# Reading an Acidic Edge: A Nanobody Meets a ROK Family Protein

How does a binder hold a surface that is both greasy and negatively charged? That is the chemical problem here. The target is a ROK family protein from Staphylococcaceae, possibly one domain of a longer chain. Its site centres on a strand where Ile24 and Ile25 offer hydrophobic surface, while Asp19, Glu23 and Asp26 bring negative charge. Gln27 and Gln28 continue the strand, Gln21 sits in a nearby loop, and a helix adds Leu48, Glu51 and Asn52. A binder must cover the isoleucines without leaving the acids unanswered.

Target sequence: MQYFVADFFNPNTQLSIIDGQGEIIDQQTVRIEPTQYVNQLAEYIIELSHENHLYHDDIKAIGLNITDIESINYTDSEQLKADLESKFGFSAIVDKDHDTLVKSLVE

The binder is a nanobody, numbered sequentially along the chain shown.

Starting nanobody: QVQLQESGGGLVQAGGSLRLSCATSTHNLSNYTMAWFRQAPGKEREFVAVLSRNGDRTDYANSVKNRFTISRDNAKNTVYLQMNSLKPEDTAVYYCAAVQLRLKNYKPRLFDNWGQGTQVTVSS

Predicted complex (target, then binder):
Amino acid sequence: MQYFVADFFNPNTQLSIIDGQGEIIDQQTVRIEPTQYVNQLAEYIIELSHENHLYHDDIKAIGLNITDIESINYTDSEQLKADLESKFGFSAIVDKDHDTLVKSLVE
Amino acid sequence: QVQLQESGGGLVQAGGSLRLSCATSTHNLSNYTMAWFRQAPGKEREFVAVLSRNGDRTDYANSVKNRFTISRDNAKNTVYLQMNSLKPEDTAVYYCAAVQLRLKNYKPRLFDNWGQGTQVTVSS
Repeated sequence: MQYFVADFFNPNTQLSIIDGQGEIIDQQTVRIEPTQYVNQLAEYIIELSHENHLYHDDIKAIGLNITDIESINYTDSEQLKADLESKFGFSAIVDKDHDTLVKSLVE
Repeated sequence: QVQLQESGGGLVQAGGSLRLSCATSTHNLSNYTMAWFRQAPGKEREFVAVLSRNGDRTDYANSVKNRFTISRDNAKNTVYLQMNSLKPEDTAVYYCAAVQLRLKNYKPRLFDNWGQGTQVTVSS
């Protein structure tokens, strides 16, 4: 089972695929329009998944590391989590710390 | 960023041995995942060996397993590739690479620091 991690370092997003030990399978840095964040993030996740021969059932969850959700036009982190889960069809976690996020994903 | 310098390449007869070195004066390599890649003319750069950050794990391409050994001397801040039982197919430019990530896959694009390369030529 694989996981996605998106680290938002305004204006860039570092998008990673990790395994159950938190080790990097692949990674790229992308720039996403704040007003289209969830939609464009999904486009990049699909692209990186296909490059790695991963399909929907291979992905257990996504984590979004973001300090300020208002920078992507959200005011409620539970709504952001819900929108991510609705868009991707798998579990999502939103957090402000990369290491905490990865630990929560792979537990 | 990290300025890596390879050395120890050369011409060797099949069945012989060489030891490659990779060093820097600018950074502590124990904090890096260190890898060797090689590139023969007209071919893509291919993975050879990796040593995880802090030296707790190694991995090798199947074509070099049991013949090549990656190691680190922390006191000298140097990573080595010991190459034994060399074959003509091992002829390539060998590159040292480094990154501050824990990796599962060893794709060249995941490494952000590269040496200039050292030529290894294995004659029949």

Most of its modelled contacts come from CDR3, the long third loop. Binder residues Arg57, Lys104, Lys107 and Arg109 pair with target acids, Leu103 and Leu110 supply hydrophobic contact, and Asn105 hydrogen-bonds to the target's backbone. Everything here, structures and effects on binding alike, is computed from models and has not been tested by experiment.

Each candidate changes the current lead, and replaces it only if it ranks better.

## 1. Leu103Met

The first edit is Leu103Met, in CDR3, and it ranks far worse. The starting design stays as the current lead. There, the binder's Leu103 rests against the target's Ile24. With methionine, the model no longer gives a placement worth trusting, so the new contacts can't be read. Both side chains are hydrophobic and similar in size, so simple chemistry does not explain so large a drop.

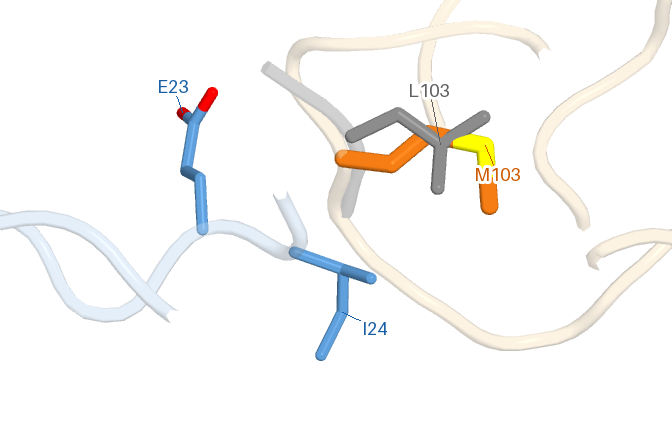
Close-up of Leu103Met beside target residues Glu23 and Ile24, with the old side chain in gray, the new one in orange and the target's residues in blue. Each close-up shows one of several predicted models, with close polar atoms joined by dashes; the description keeps to bonds found in a majority of the models.

## 2. Leu101Gln

Leu101Gln, two positions earlier in CDR3, ranks better and becomes the current lead. The old leucine makes only fleeting contact with the target's Ile24 and Gln27. The new glutamine lies more firmly against Ile24, and the binder's Leu110 now reaches Ile24 too. Perhaps a polar side chain is simply more at home in this mixed setting, where leucine was finding little hydrophobic cover.

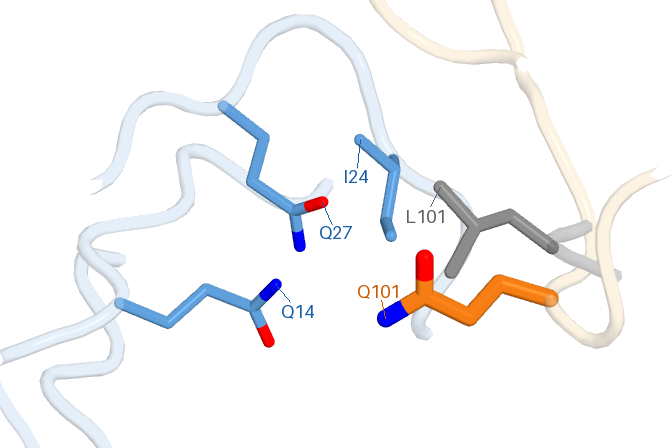
Close-up of Leu101Gln with target residues Gln14, Ile24 and Gln27.

## 3. Lys104Pro

Lys104Pro is expected to hurt badly: it ranks far worse, and the lead with Gln101 stands. In that lead, the binder's Lys104 forms a salt bridge with the target's Asp19, packs against Ile25 and shares a backbone-to-backbone hydrogen bond with Ile24. The proline version has no reliable placement. A likely part of the cost is charge, since proline has none to offer Asp19.

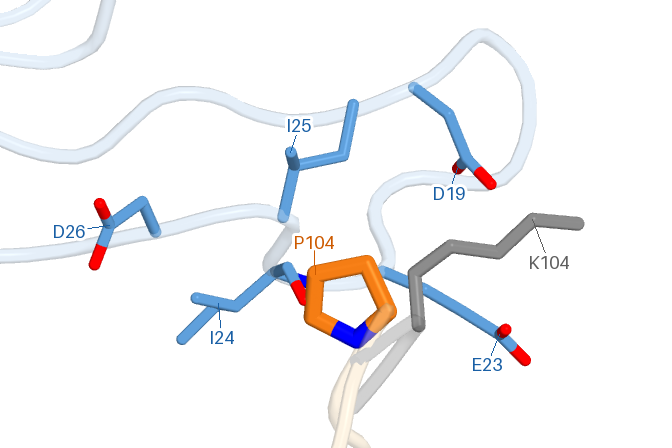
Close-up of Lys104Pro, laid onto the earlier design's pose, with target residues Asp19, Glu23, Ile24, Ile25 and Asp26.

## 4. Asn105Val with Arg109Asn

Two CDR3 edits arrive together, Asn105Val and Arg109Asn, and the pair ranks far worse. The current lead is unchanged. Before the edits, the binder's Asn105 packs on the target's Ile25 and hydrogen-bonds to its backbone, while Arg109 bridges to both Asp26 and Glu51. Valine's side chain cannot hydrogen-bond and asparagine carries no charge, so either edit could plausibly do harm. The model settles on no dependable arrangement, and the blame cannot be divided.

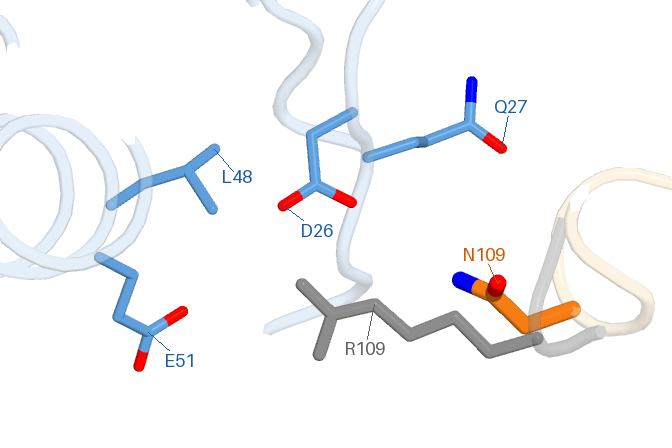
Close-up of Arg109Asn with target residues Asp26, Gln27, Leu48 and Glu51.

## 5. Asn105Thr

Asn105Thr returns to the same CDR3 position alone and ranks better, so Thr105 joins Gln101 in the current lead. The listed contacts do not change: like asparagine, the binder's threonine packs on the target's Ile25 and hydrogen-bonds to its backbone. Threonine keeps a polar group while adding a methyl, which may suit a spot beside an isoleucine, though the contacts themselves do not show where the gain comes from.

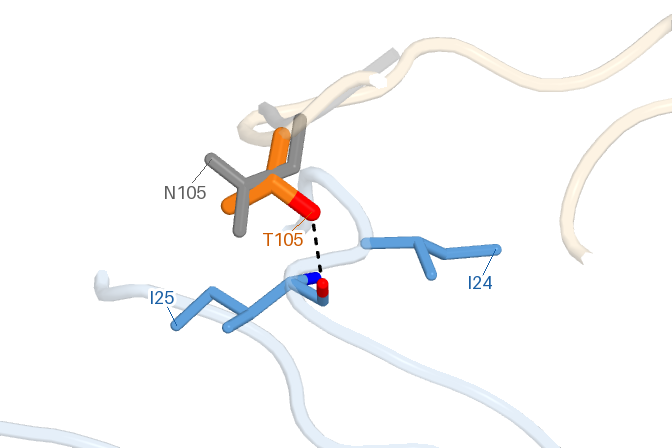
Close-up of Asn105Thr with target residues Ile24 and Ile25.

## 6. Leu103Tyr

With Leu103Tyr the modelled interaction gets much weaker, and the candidate ranks far worse. The lead keeps its leucine. That binder side chain packs on the target's Ile24, and the larger, aromatic tyrosine finds no position the model can vouch for. Size may be the trouble, but methionine did as badly here without being bulky, so size cannot be the whole story.

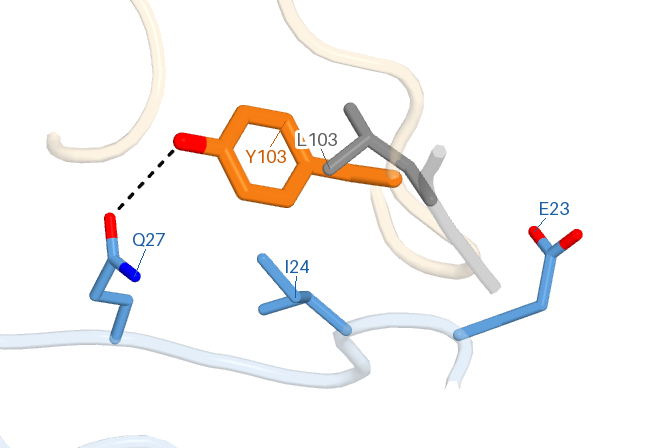
Close-up of Leu103Tyr with target residues Glu23, Ile24 and Gln27.

## 7. Arg102Met

Arg102Met, next door in CDR3, ranks worse, and the current lead holds. In the lead, the binder's Arg102 packs on the target's Glu23, forms a salt bridge with it, and shares a backbone-to-backbone hydrogen bond with Ile24. Methionine keeps the packing and the backbone bond but loses the salt bridge. The missing charge is the natural suspect: a neutral side chain leaves Glu23 with one partner fewer.

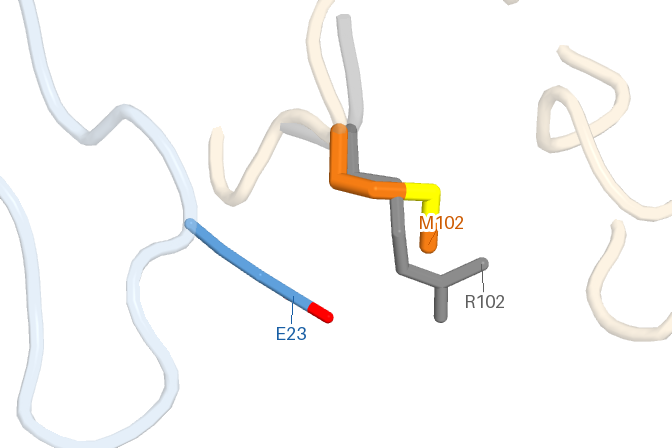
Close-up of Arg102Met with target residue Glu23.

## 8. Lys104Arg

Lys104Arg swaps one positive side chain for another and ranks about the same, so it is not carried forward. The binder's Lys104 already bridges to the target's Asp19, packs on Glu23 and Ile25, and bonds backbone to backbone with Ile24. Arginine keeps all of that and adds a salt bridge with Glu23 and a hydrogen bond to Gln21. More contacts are drawn, yet no clear gain is predicted. Preserving the charge may be what keeps this edit neutral.

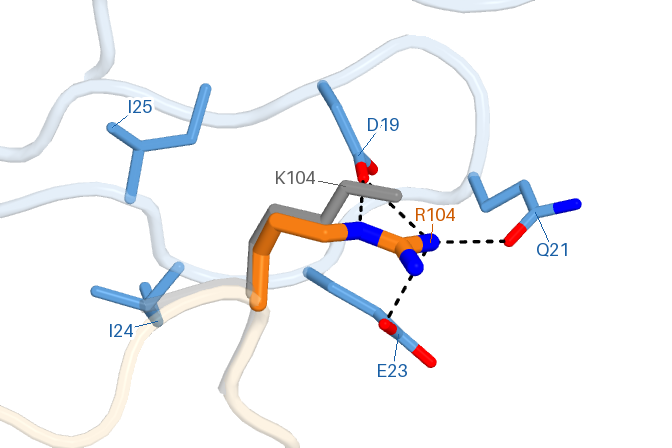
Close-up of Lys104Arg with target residues Asp19, Gln21, Glu23, Ile24 and Ile25.

## 9. Leu103Phe with Lys107Asn

Leu103Phe and Lys107Asn come as a pair in CDR3, and together they rank far worse. The current lead survives. In it, the binder's Leu103 packs on the target's Ile24, while Lys107 packs on Asp26, forms a salt bridge with it and hydrogen-bonds to Asn52. Neither replacement is placed with confidence. Asparagine gives up the positive charge facing Asp26, a plausible cost, but the pair cannot tell us how much each edit contributes.

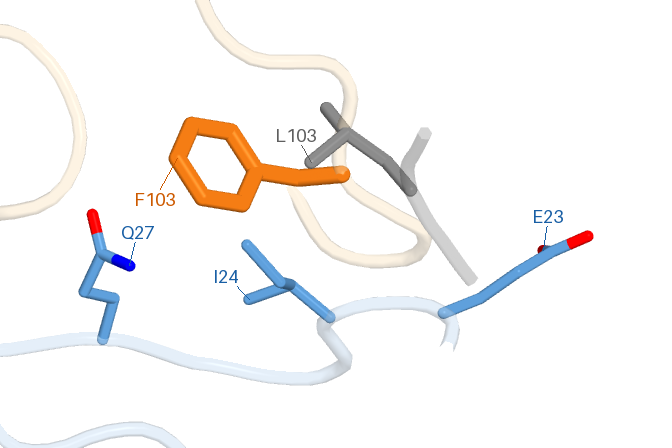
Close-up of Leu103Phe with target residues Glu23, Ile24 and Gln27.

## 10. Arg57Tyr with Arg109Asn

This candidate joins Arg57Tyr, in CDR2, to Arg109Asn, in CDR3. It ranks far worse, leaving the lead as it was. The binder's Arg57 forms a salt bridge with the target's Glu23, and Arg109 bridges to Asp26 and Glu51. Both edits remove a positive charge from an acidic surface, which probably matters, but the model offers no trustworthy pose and no way to separate the two.

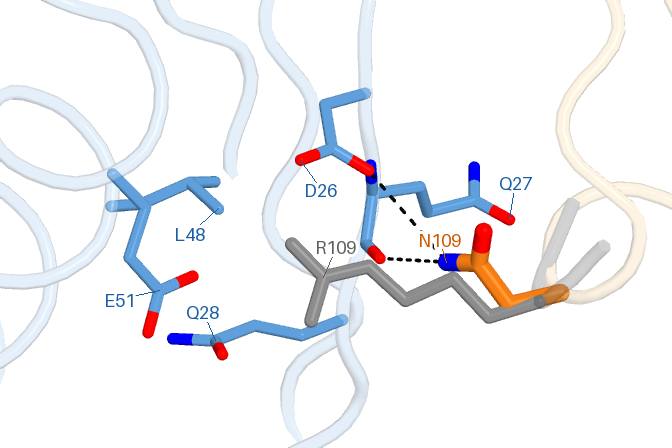
Close-up of Arg109Asn with target residues Asp26, Gln27, Gln28, Leu48 and Glu51.

## 11. Leu110Val

Leu110Val trims a hydrophobic side chain late in CDR3 and ranks worse, so Leu110 stays in the lead. Oddly, the contact list grows. The binder's Val110 touches the target's Ile24, Asp26 and Gln27, its backbone hydrogen-bonds to Gln27, and Arg109 gains a hydrogen bond to Gln28. Against that, Lys104 no longer packs on Glu23. Valine's smaller size may fill the space less well, but the contacts do not settle it.

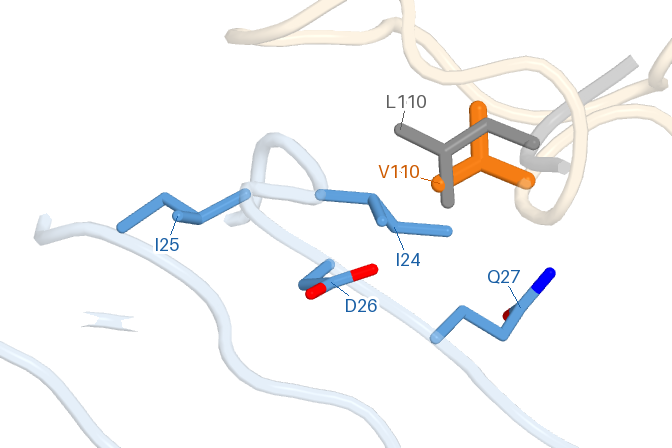
Close-up of Leu110Val with target residues Ile24, Ile25, Asp26 and Gln27.

## 12. Arg109Tyr

Arg109Tyr tests this position by itself and ranks far worse. The current lead keeps its arginine, which bridges to the target's Asp26 and Glu51. The binder's new tyrosine manages only a hydrogen bond to Asp26. Nearby, Lys107 loses its packing and salt bridge with Asp26, and its hydrogen bond to Asn52. An uncharged side chain cannot replace arginine's two charge pairings, which probably explains much of the fall.

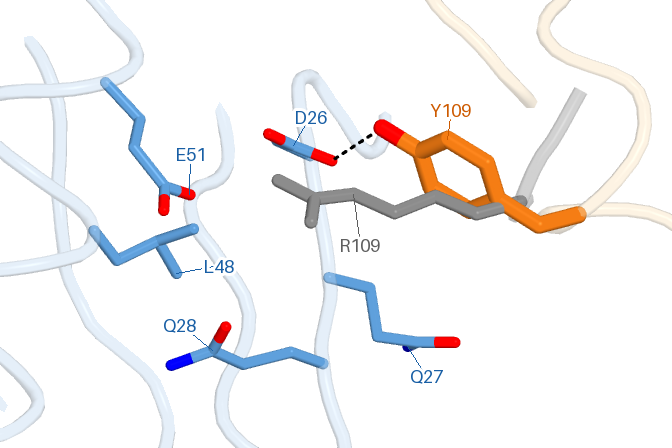
Close-up of Arg109Tyr with target residues Asp26, Gln27, Gln28, Leu48 and Glu51.

## 13. Leu103Ile

Leu103Ile is the gentlest change in shape yet at this position, and it still ranks worse, though not by the large margin of the other edits there. The lead is retained. Where the binder's leucine packs on the target's Ile24, isoleucine only grazes Glu23 and Ile24, and Lys104 loses its packing on Glu23. Leucine and isoleucine are equally hydrophobic in broad terms and equal in atom count, so the model seems sensitive to how the side chain branches.

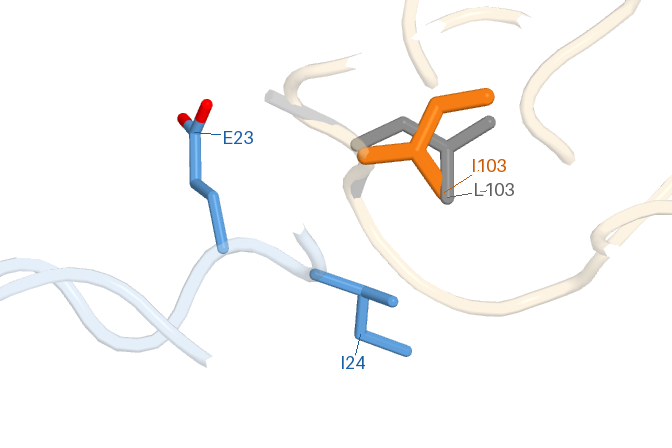
Close-up of Leu103Ile with target residues Glu23 and Ile24.

## 14. Lys104Tyr with Leu110Phe

Lys104Tyr and Leu110Phe put two aromatic side chains into CDR3 at once, and the modelled interaction becomes far weaker. The lead does not move. There, the binder's Lys104 bridges to the target's Asp19 and packs on Glu23 and Ile25, with a backbone bond to Ile24, while Leu110 packs on Asp26 and Gln27. The pose of the double edit is too uncertain to read. Losing the lysine's charge is a reasonable concern, but phenylalanine's share remains unknown.

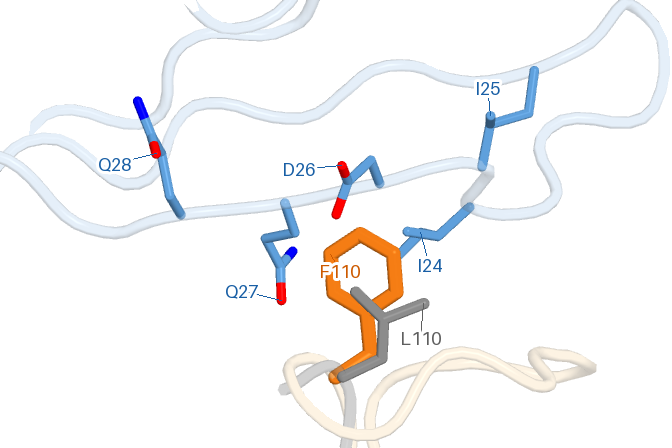
Close-up of Leu110Phe, laid onto the earlier design's pose, with target residues Ile24, Ile25, Asp26, Gln27 and Gln28.

## 15. Arg57Ile

Arg57Ile, back in CDR2, ranks worse, and the current lead again stays. The binder's arginine holds the target's Glu23 through a salt bridge; isoleucine makes no lasting contact with the target at all. The simplest inference is that a hydrophobic side chain has nothing to offer an acid at this spot.

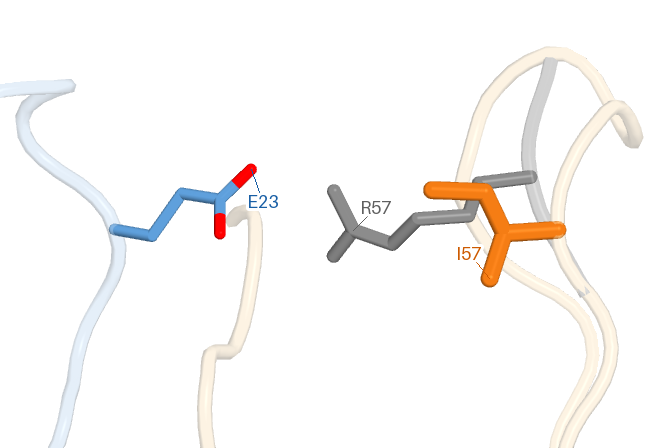
Close-up of Arg57Ile with target residue Glu23.

## 16. Val99Thr with Lys104Arg

Val99Thr and Lys104Arg, both in CDR3, are expected to help: the pair ranks better and becomes the current lead. Neither valine nor threonine at binder position 99 steadily touches the target. Arg104 keeps the lysine's contacts and adds a salt bridge with Glu23, while the binder's Gln101 gains a hydrogen bond to Gln27. Lys104Arg alone was about neutral, so Val99Thr, or the combination, may matter. Without Val99Thr on its own, the credit stays open.

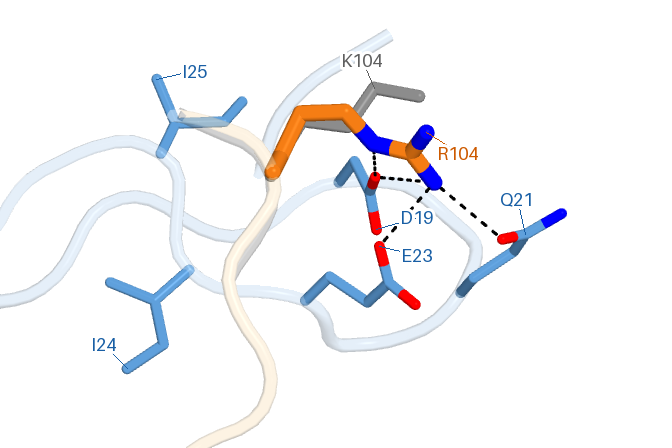
Close-up of Lys104Arg with target residues Asp19, Gln21, Glu23, Ile24 and Ile25.

## The best design

This last candidate is the overall best. It carries Val99Thr, Leu101Gln, Lys104Arg and Asn105Thr, and ranks far better than the start, with moderate confidence in its modelled interface.

Final nanobody: QVQLQESGGGLVQAGGSLRLSCATSTHNLSNYTMAWFRQAPGKEREFVAVLSRNGDRTDYANSVKNRFTISRDNAKNTVYLQMNSLKPEDTAVYYCAATQQRLRTYKPRLFDNWGQGTQVTVSS

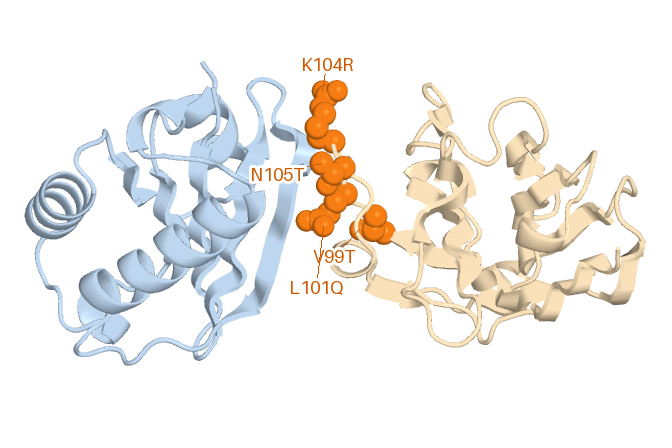
The whole final complex, with the target in pale blue, the binder in pale orange, and the side chains that differ from the start shown as orange spheres.

## What this target wants from a binder

The predictions favor positive charge spread along the acidic strand. Binder positions 57 and 102 suit arginine facing Glu23, and position 109 suits arginine facing Asp26 and Glu51; every neutral replacement tried there ranks worse, though some came in pairs. Position 104 wants a long, positive side chain, with lysine and arginine about equal when compared directly. Lys107 looks worth keeping for Asp26 and Asn52, but its only direct edit was paired.

Between the charges, the isoleucines want a close fit. Position 103 favors leucine over every hydrophobic or aromatic alternative tried, with phenylalanine seen only in a pair. Position 110 favors leucine over valine, and phenylalanine there is unresolved. Position 105 favors a small side chain that can hydrogen-bond to Ile25's backbone, threonine ahead of asparagine. Position 101 favors glutamine over leucine.

What to avoid, then, is giving up a charge that faces an acid, or assuming that one hydrophobic side chain can stand in for another. Nor should contacts simply be counted: Leu110Val gains some and still ranks worse.